The target is an HTH cro/C1-type domain-containing protein, or possibly one domain of it.

Target sequence: MNRIKEVLQNKGISQTWLAKKMEKSYPTINEYARNKRQPSLEDLYKIADILDVNISDLLIANKKENN

Starting antibody Fv, numbered sequentially along each chain: VH: QVQLVQSGAEVKKPGSSVKVSCKASGGSSSNRPIGWVRQAPGQGLEWVGSVFIIFGTANYARKFQGRVTITADKSSNIAYMELTSLRFEDTAVYYCARKVYEPPPSSSRPFSRSKTVWGQGTTVTVSS VL: QSALTQPPSASGSPGQSVTISCTGTYNDVGFGDFVSWYQQHAGKVPKLMIFEDSFRPSGVPDRFSGSKSGNTASLTVSGLQAEDEADYYCSSGMSWYPGKVFGGGTKLTVL

This is the structural model for those sequences.
Amino acid sequence: MNRIKEVLQNKGISQTWLAKKMEKSYPTINEYARNKRQPSLEDLYKIADILDVNISDLLIANKKENN
Amino acid sequence: QVQLVQSGAEVKKPGSSVKVSCKASGGSSSNRPIGWVRQAPGQGLEWVGSVFIIFGTANYARKFQGRVTITADKSSNIAYMELTSLRFEDTAVYYCARKVYEPPPSSSRPFSRSKTVWGQGTTVTVSS
Amino acid sequence: QSALTQPPSASGSPGQSVTISCTGTYNDVGFGDFVSWYQQHAGKVPKLMIFEDSFRPSGVPDRFSGSKSGNTASLTVSGLQAEDEADYYCSSGMSWYPGKVFGGGTKLTVL
């Protein structure tokens, strides 16, 4: 599961804008945001850079953390 | 703390090439791209291109397409920028830069902020 | 040519406010690209002053403020001081990838 939708909403960024920056179709970005499909690891790093967040901000932790 | 250390100044003749290095070291590891920016004497900043060191994936400004190659050595954490067919107008200071993450500033902005770390600059002089 | 248009110069007296504009297009400013502002003193590397249109990195005085409306971003320097004399560049794009655009720069003179 990823947090792409949450980050977009918090920053006020549209999925259409991200699709343009990623050079991907809107349906592809929409599927990523809905967790119906996951980006490749390389694409996830690109999304993190484009959105100016840490890649960990786009991930749900696989273990409980003390944060 | 993150540091970007660049190779030393170069004097080149027109038609030759130059390869500038940028070593990233220190602090928490960042997987953000290394960007390359140049500044001719008395002129503004101009983006040249960037590379993800971990993937070796590079992007270039259209102006430099065909003359610039940006590469990376993942094992040494070094990025390289090579500019070929040098012209007098390529005389500039060449900077590498990278964003590094800071903790979020507040609960209303829960995602990381970033700041930019610049290399010290590499002066490339093209003269006959 | 830069896709972002800045005035080539600006000036003000100590204590005054100066605003530097950065005008792009809908696709590079108005559509939602974040704008950053860099300060560069002569002979020094650029320093990030504003990111994401209006936020300051730690260590940047609050007399530097940024805003954006339509296709135009603005940097305002209030309480102008002698050390504010520098070149100022706007930039569109949140990151070095897939690309970054700089304005032509504005030389700020403190009278």

All structures and binding effects here are predictions from modelled interfaces, and none has been measured.

When you put arginine in place of VH Phe55, predicted affinity for the target falls sharply. The phenylalanine, in CDR-H2, lies against target Tyr45 and Glu42, whereas with arginine the complex cannot be modelled reliably. A positive charge beside a glutamate looks attractive on paper, but this spot probably needs the flat, nonpolar ring more. The starting design remains the running best.

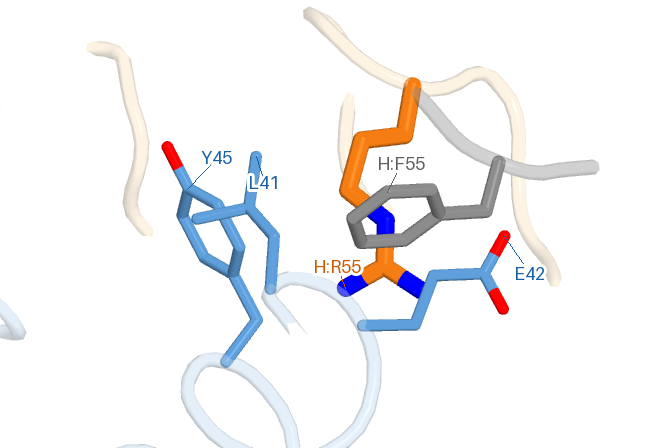
Arginine in place of VH Phe55 near target Leu41, Glu42 and Tyr45, with the old side chain in gray, the new one in orange and target residues in blue. In every panel, a dashed line is a polar contact in that particular model; only those that persist from model to model count as bonds in the text.

Checked in silico, methionine in place of VH Tyr101 looks like a wash. This CDR-H3 tyrosine rests on target Val53 and Asn54 and hydrogen bonds to the Val53 backbone. Methionine gives up the bond but covers the same two residues, which suggests that the packing matters more than the hydroxyl. The tyrosine stays.

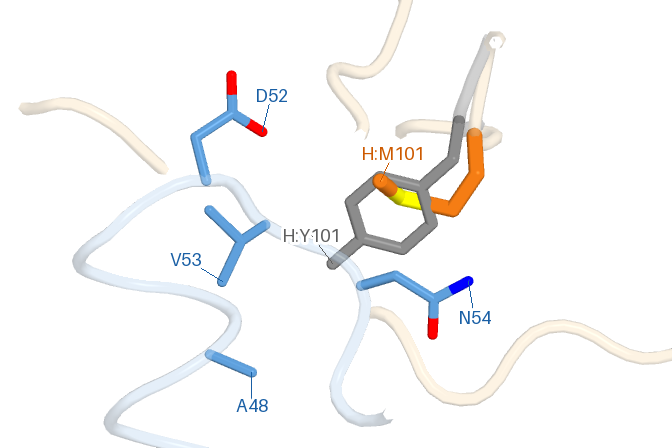
Methionine in place of VH Tyr101, with target Ala48, Asp52, Val53 and Asn54.

Tyrosine in place of VH Phe55, together with lysine in place of VH Ser114, is expected to weaken binding greatly. The original residues supply the ring against target Glu42 and Tyr45 and a CDR-H3 hydrogen bond to target Asp52. The candidate has no trustworthy bound structure in which to follow them. The added hydroxyl may fit poorly, or the lysine may be at fault; the pair cannot tell us which, and both are dropped.

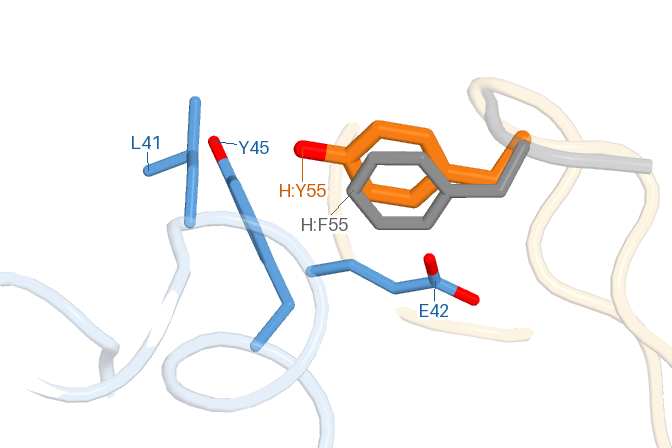
Tyrosine in place of VH Phe55, with target Leu41, Glu42 and Tyr45.

If aspartate in place of VL Ser95 and isoleucine in place of VL Tyr97 are introduced, modelled binding weakens. In CDR-L3, the serine hydrogen bonds to both the side chain and backbone of target Asp49, and the tyrosine packs and hydrogen bonds with target Lys46. Afterwards the aspartate has no lasting contact, and the isoleucine lies against target Lys21 instead.

The losses extend to VL Met94 on target Leu51, VL Pro98 on target Ile50, and the backbone bond from VH Ser112 to target Asp57. Repulsion between the two aspartates is plausible, but losing the tyrosine could matter as much. Neither substitution is kept.

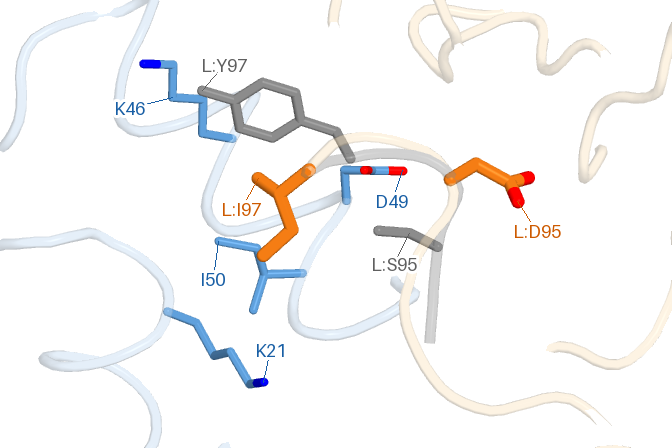
Aspartate in place of VL Ser95 and isoleucine in place of VL Tyr97, with target Lys21, Lys46, Asp49 and Ile50.

Arginine in place of VH Ser108 makes predicted binding no different. The serine, in CDR-H3, only grazes target Asn10. Arginine forms a hydrogen bond to that residue, but through its backbone, so the long charged side chain seems to find nothing useful to do. The running best is unchanged.

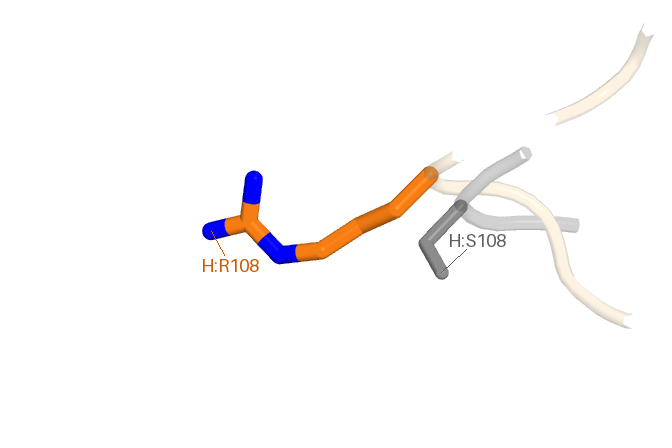
Arginine in place of VH Ser108, with no target residue near enough to be drawn.

Evaluated together, arginine in place of VH Pro33 and tryptophan in place of VH Lys99 badly hurt computed binding. The CDR-H1 proline sits against target Asp49, and the CDR-H3 lysine forms a salt bridge with target Asp52. No convincing complex emerges with the new pair. It removes a well-placed charge and a backbone restraint while adding two bulky side chains, any of which could be responsible, and it is set aside.

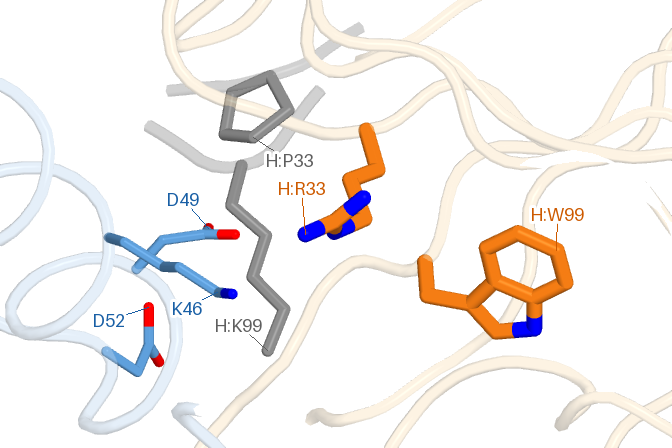
Arginine in place of VH Pro33 and tryptophan in place of VH Lys99, with target Lys46, Asp49 and Asp52.

When you put glutamate in place of VL Asp33, predicted affinity falls. This CDR-L1 aspartate hydrogen bonds to target Trp17 and pairs with target Lys21. Glutamate keeps the charge, yet leaves the binding mode uncertain. I would infer that length matters here and that one extra methylene is already awkward. The aspartate is retained.

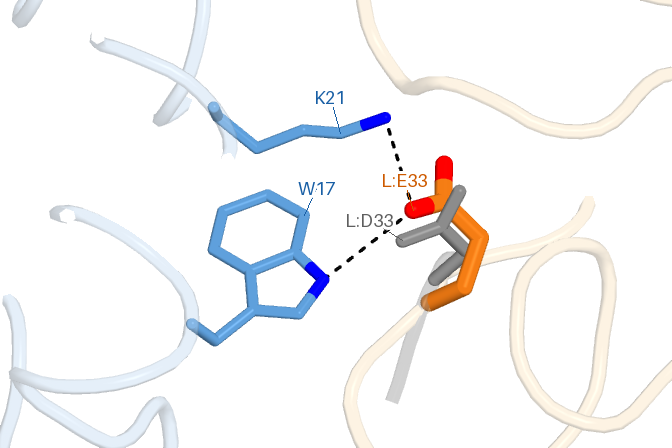
Glutamate in place of VL Asp33, with target Trp17 and Lys21.

Tryptophan in place of VL Asp33 looks like a major downgrade in silico. The carboxylate that served target Trp17 and Lys21 is gone, and there is no dependable model showing what the indole does instead. A large ring probably fits poorly where a short polar group sat, and the candidate is discarded.

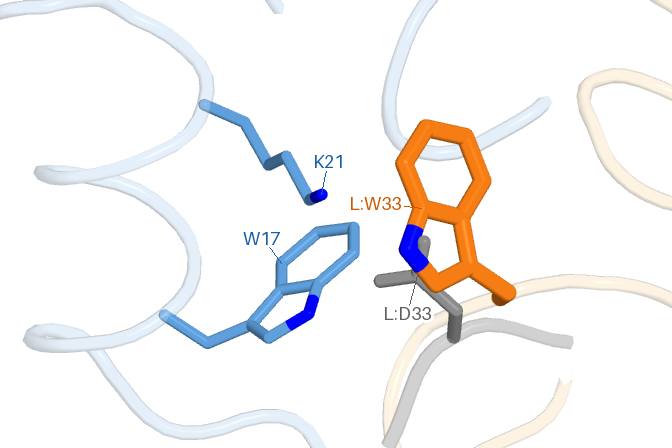
Tryptophan in place of VL Asp33, with target Trp17 and Lys21.

Tyrosine in place of VL Asp33 is expected to weaken binding severely. Its hydroxyl could in principle bond to target Trp17 or Lys21, but again no arrangement is credible. All three replacements are larger than aspartate, and the two uncharged rings fare worst, consistent with a preference for something short and acidic. The starting design is still the running best.

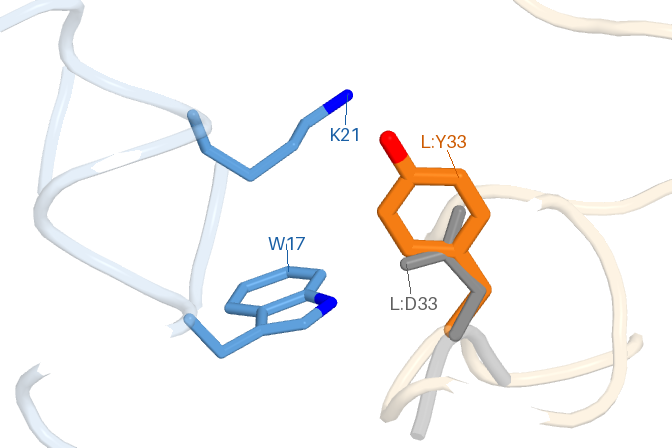
Tyrosine in place of VL Asp33, with target Trp17 and Lys21.

If isoleucine is introduced in place of VL Pro98, modelled binding improves. Both residues pack against target Ile50 from CDR-L3, and with isoleucine present, VL Ser95 also reaches Ile50. The branched hydrocarbon may cover this nonpolar side chain better, or removing the proline may let the loop settle closer. This candidate becomes the running best.

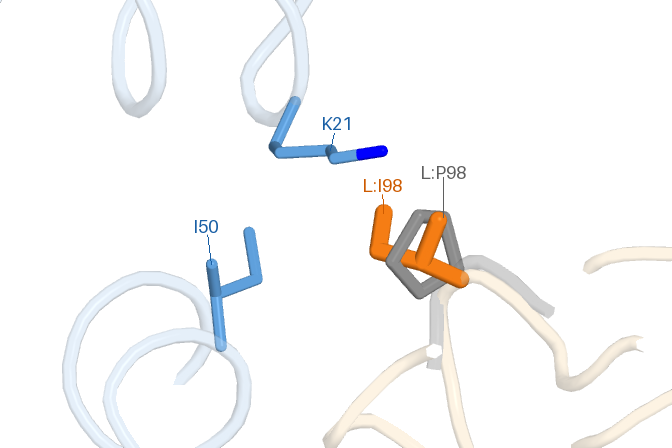
Isoleucine in place of VL Pro98, with target Lys21 and Ile50.

Tyrosine in place of VL Phe31 leaves computed binding about the same. The CDR-L1 phenylalanine contacts target Trp17 and Lys20, while tyrosine keeps only Trp17 and shows no bond from its hydroxyl. VL Asp33 also stops packing against Trp17, and VH Arg32 loses a salt bridge to target Asp49, at no apparent net cost. The substitution is not adopted here.

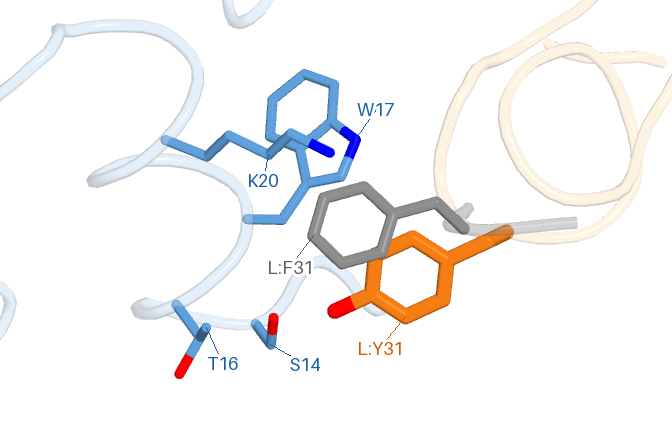
Tyrosine in place of VL Phe31, with target Ser14, Thr16, Trp17 and Lys20.

Leucine in place of VL Ser95 proves very harmful to predicted binding. In the running best, the serine hydrogen bonds to target Asp49 and fits against Asp49 and Ile50. Leucine is larger, has no side-chain hydrogen bond to offer, and yields no reliable complex. Together with the earlier aspartate candidate, this suggests that the site favors a small, neutral hydrogen bond donor. Serine stays.

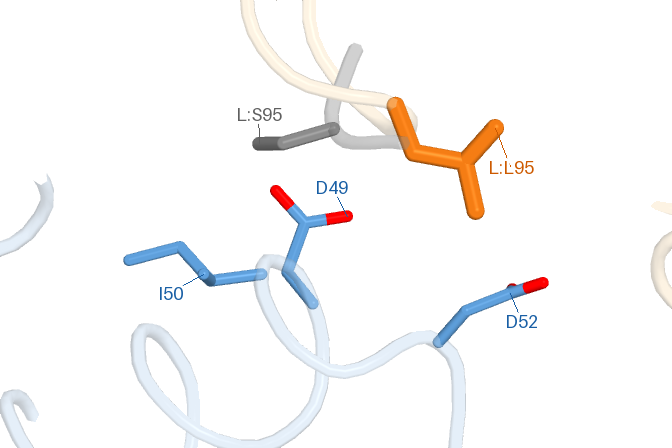
Leucine in place of VL Ser95, with target Asp49, Ile50 and Asp52.

When you put glutamine in place of VH Arg32, predicted affinity rises. The CDR-H1 arginine packs and forms a salt bridge with target Asp49, and bonds to the backbone of target Val53. Glutamine merely brushes target Asp49 and Asn54, and VL Asp33 loses its packing against target Trp17. The contacts do not explain the gain, though arginine may have been costly to bury or to hold in position. Glutamine joins VL Ile98 in the new running best.

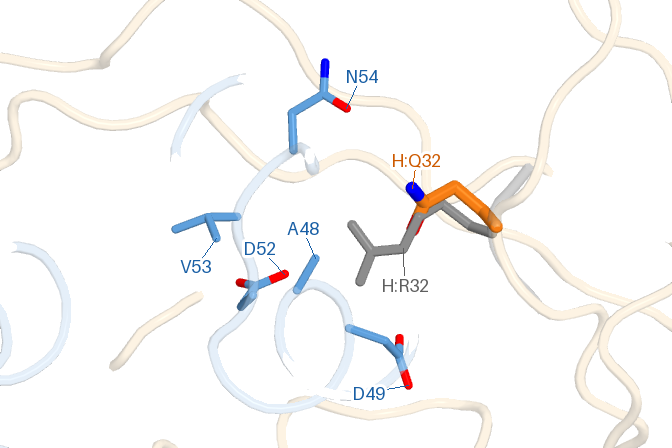
Glutamine in place of VH Arg32, with target Ala48, Asp49, Asp52, Val53 and Asn54.

Checked computationally, serine in place of VH Thr57 looks like an even trade. Either residue hydrogen bonds from CDR-H2 to target Glu42. The shared hydroxyl presumably does the work, with the methyl group adding little, and threonine remains.

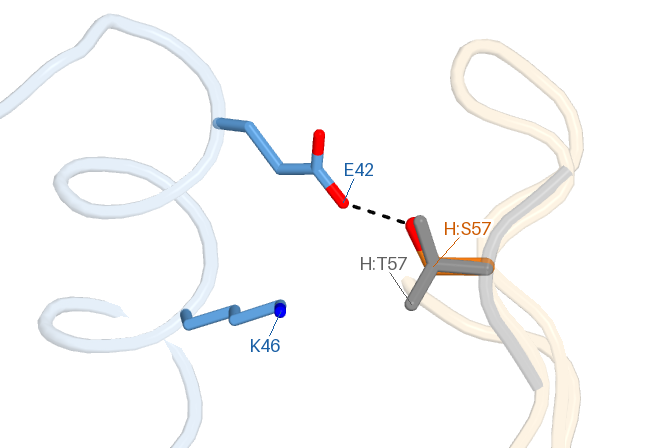
Serine in place of VH Thr57, with target Glu42 and Lys46.

Leucine in place of VH Ile54 is expected to leave binding as it is. This CDR-H2 isoleucine touched target Tyr45 in the starting design but has no consistent contact in the running best. Leucine only just reaches Tyr45, apparently too lightly to matter, so it is not carried forward.

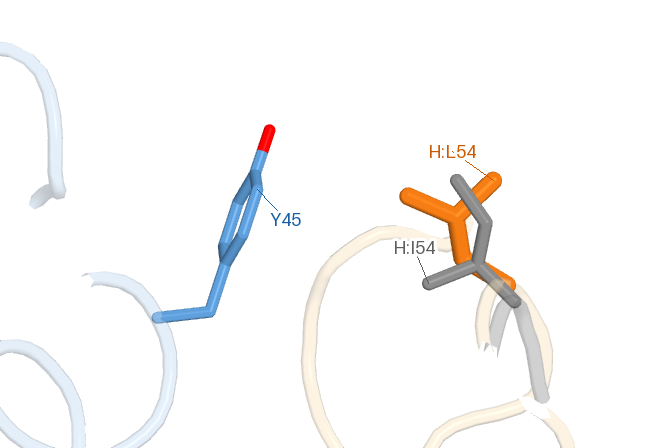
Leucine in place of VH Ile54, with target Tyr45.

If tyrosine in place of VL Phe31 and valine in place of VL Asp53 are introduced together, modelled binding improves. The tyrosine keeps the ring contact with target Trp17 and now hydrogen bonds to both the side chain and backbone of target Ser14. VL Phe34 also gains Trp17, while VL Asp33 loses its salt bridge to target Lys21, so that bridge seems dispensable here. VL position 53, in CDR-L2, has no stable contact before or after.

It is tempting to credit the new hydrogen bonds, but tyrosine alone was neutral on the earlier background, and valine is never tested alone. Both substitutions enter the running best.

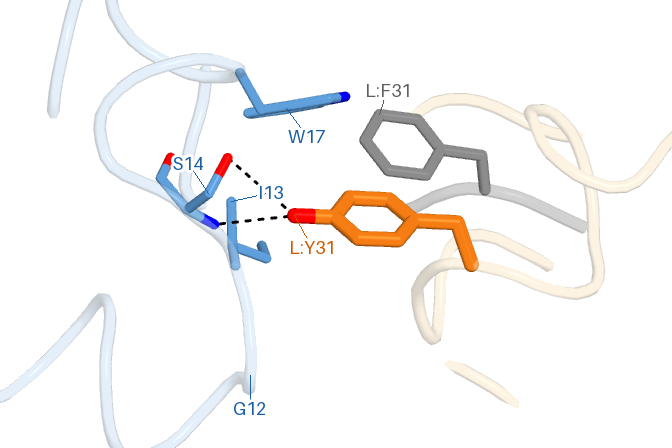
Tyrosine in place of VL Phe31, with target Gly12, Ile13, Ser14 and Trp17.

Arginine in place of VH Ser114 makes no real difference to predicted binding. It exchanges the serine's hydrogen bond to target Asp52 for packing and a salt bridge with the same residue. The cost of desolvating and ordering an arginine may cancel that benefit, and serine is retained.

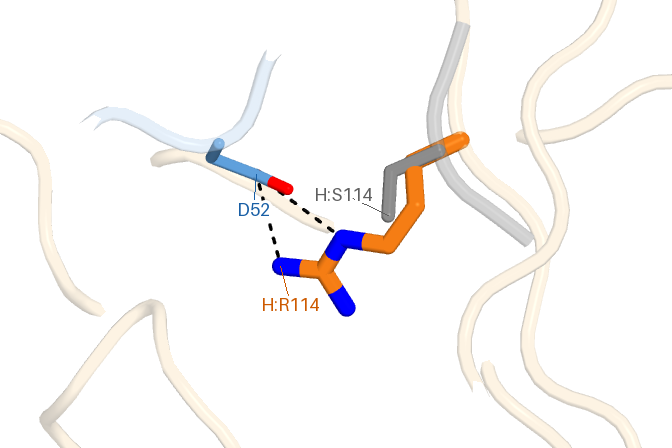
Arginine in place of VH Ser114, with target Asp52.

The best design overall carries glutamine in place of VH Arg32, tyrosine in place of VL Phe31, valine in place of VL Asp53 and isoleucine in place of VL Pro98. It is predicted to bind far better than the start, with a confidently modelled interface.

Final sequence: VH: QVQLVQSGAEVKKPGSSVKVSCKASGGSSSNQPIGWVRQAPGQGLEWVGSVFIIFGTANYARKFQGRVTITADKSSNIAYMELTSLRFEDTAVYYCARKVYEPPPSSSRPFSRSKTVWGQGTTVTVSS VL: QSALTQPPSASGSPGQSVTISCTGTYNDVGYGDFVSWYQQHAGKVPKLMIFEVSFRPSGVPDRFSGSKSGNTASLTVSGLQAEDEADYYCSSGMSWYIGKVFGGGTKLTVL

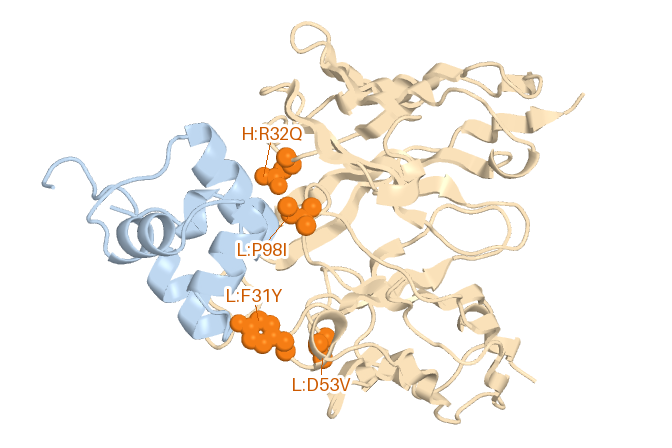
The whole final complex, with the target in pale blue, the binder in pale orange and the side chains that differ from the start as orange spheres.

Against this target, the predictions favor nonpolar packing around an acidic patch served by well-placed polar groups. For packing, they favor phenylalanine at VH 55 against target Tyr45, isoleucine at VL 98 against target Ile50, and tyrosine or methionine at VH 101 over target Val53 and Asn54. An aromatic ring at VL 31 covers target Trp17, with tyrosine also able to reach Ser14. VH Phe52, VH Phe111 and VL Phe34 extend this surface in the model but were never varied.

Target Asp49 and Asp52 are met by VH Lys99, which bridges both in the final design, and by the small hydroxyls of VL Ser95 and VH Ser114. Target Glu42 takes a hydroxyl from either threonine or serine at VH 57. More positive charge brings no predicted reward: arginine adds nothing at VH 108 or 114, and glutamine outperforms it at VH 32. The predictions argue against arginine at VH 55, leucine at VL 95, and larger side chains, especially aromatic ones, in place of VL Asp33.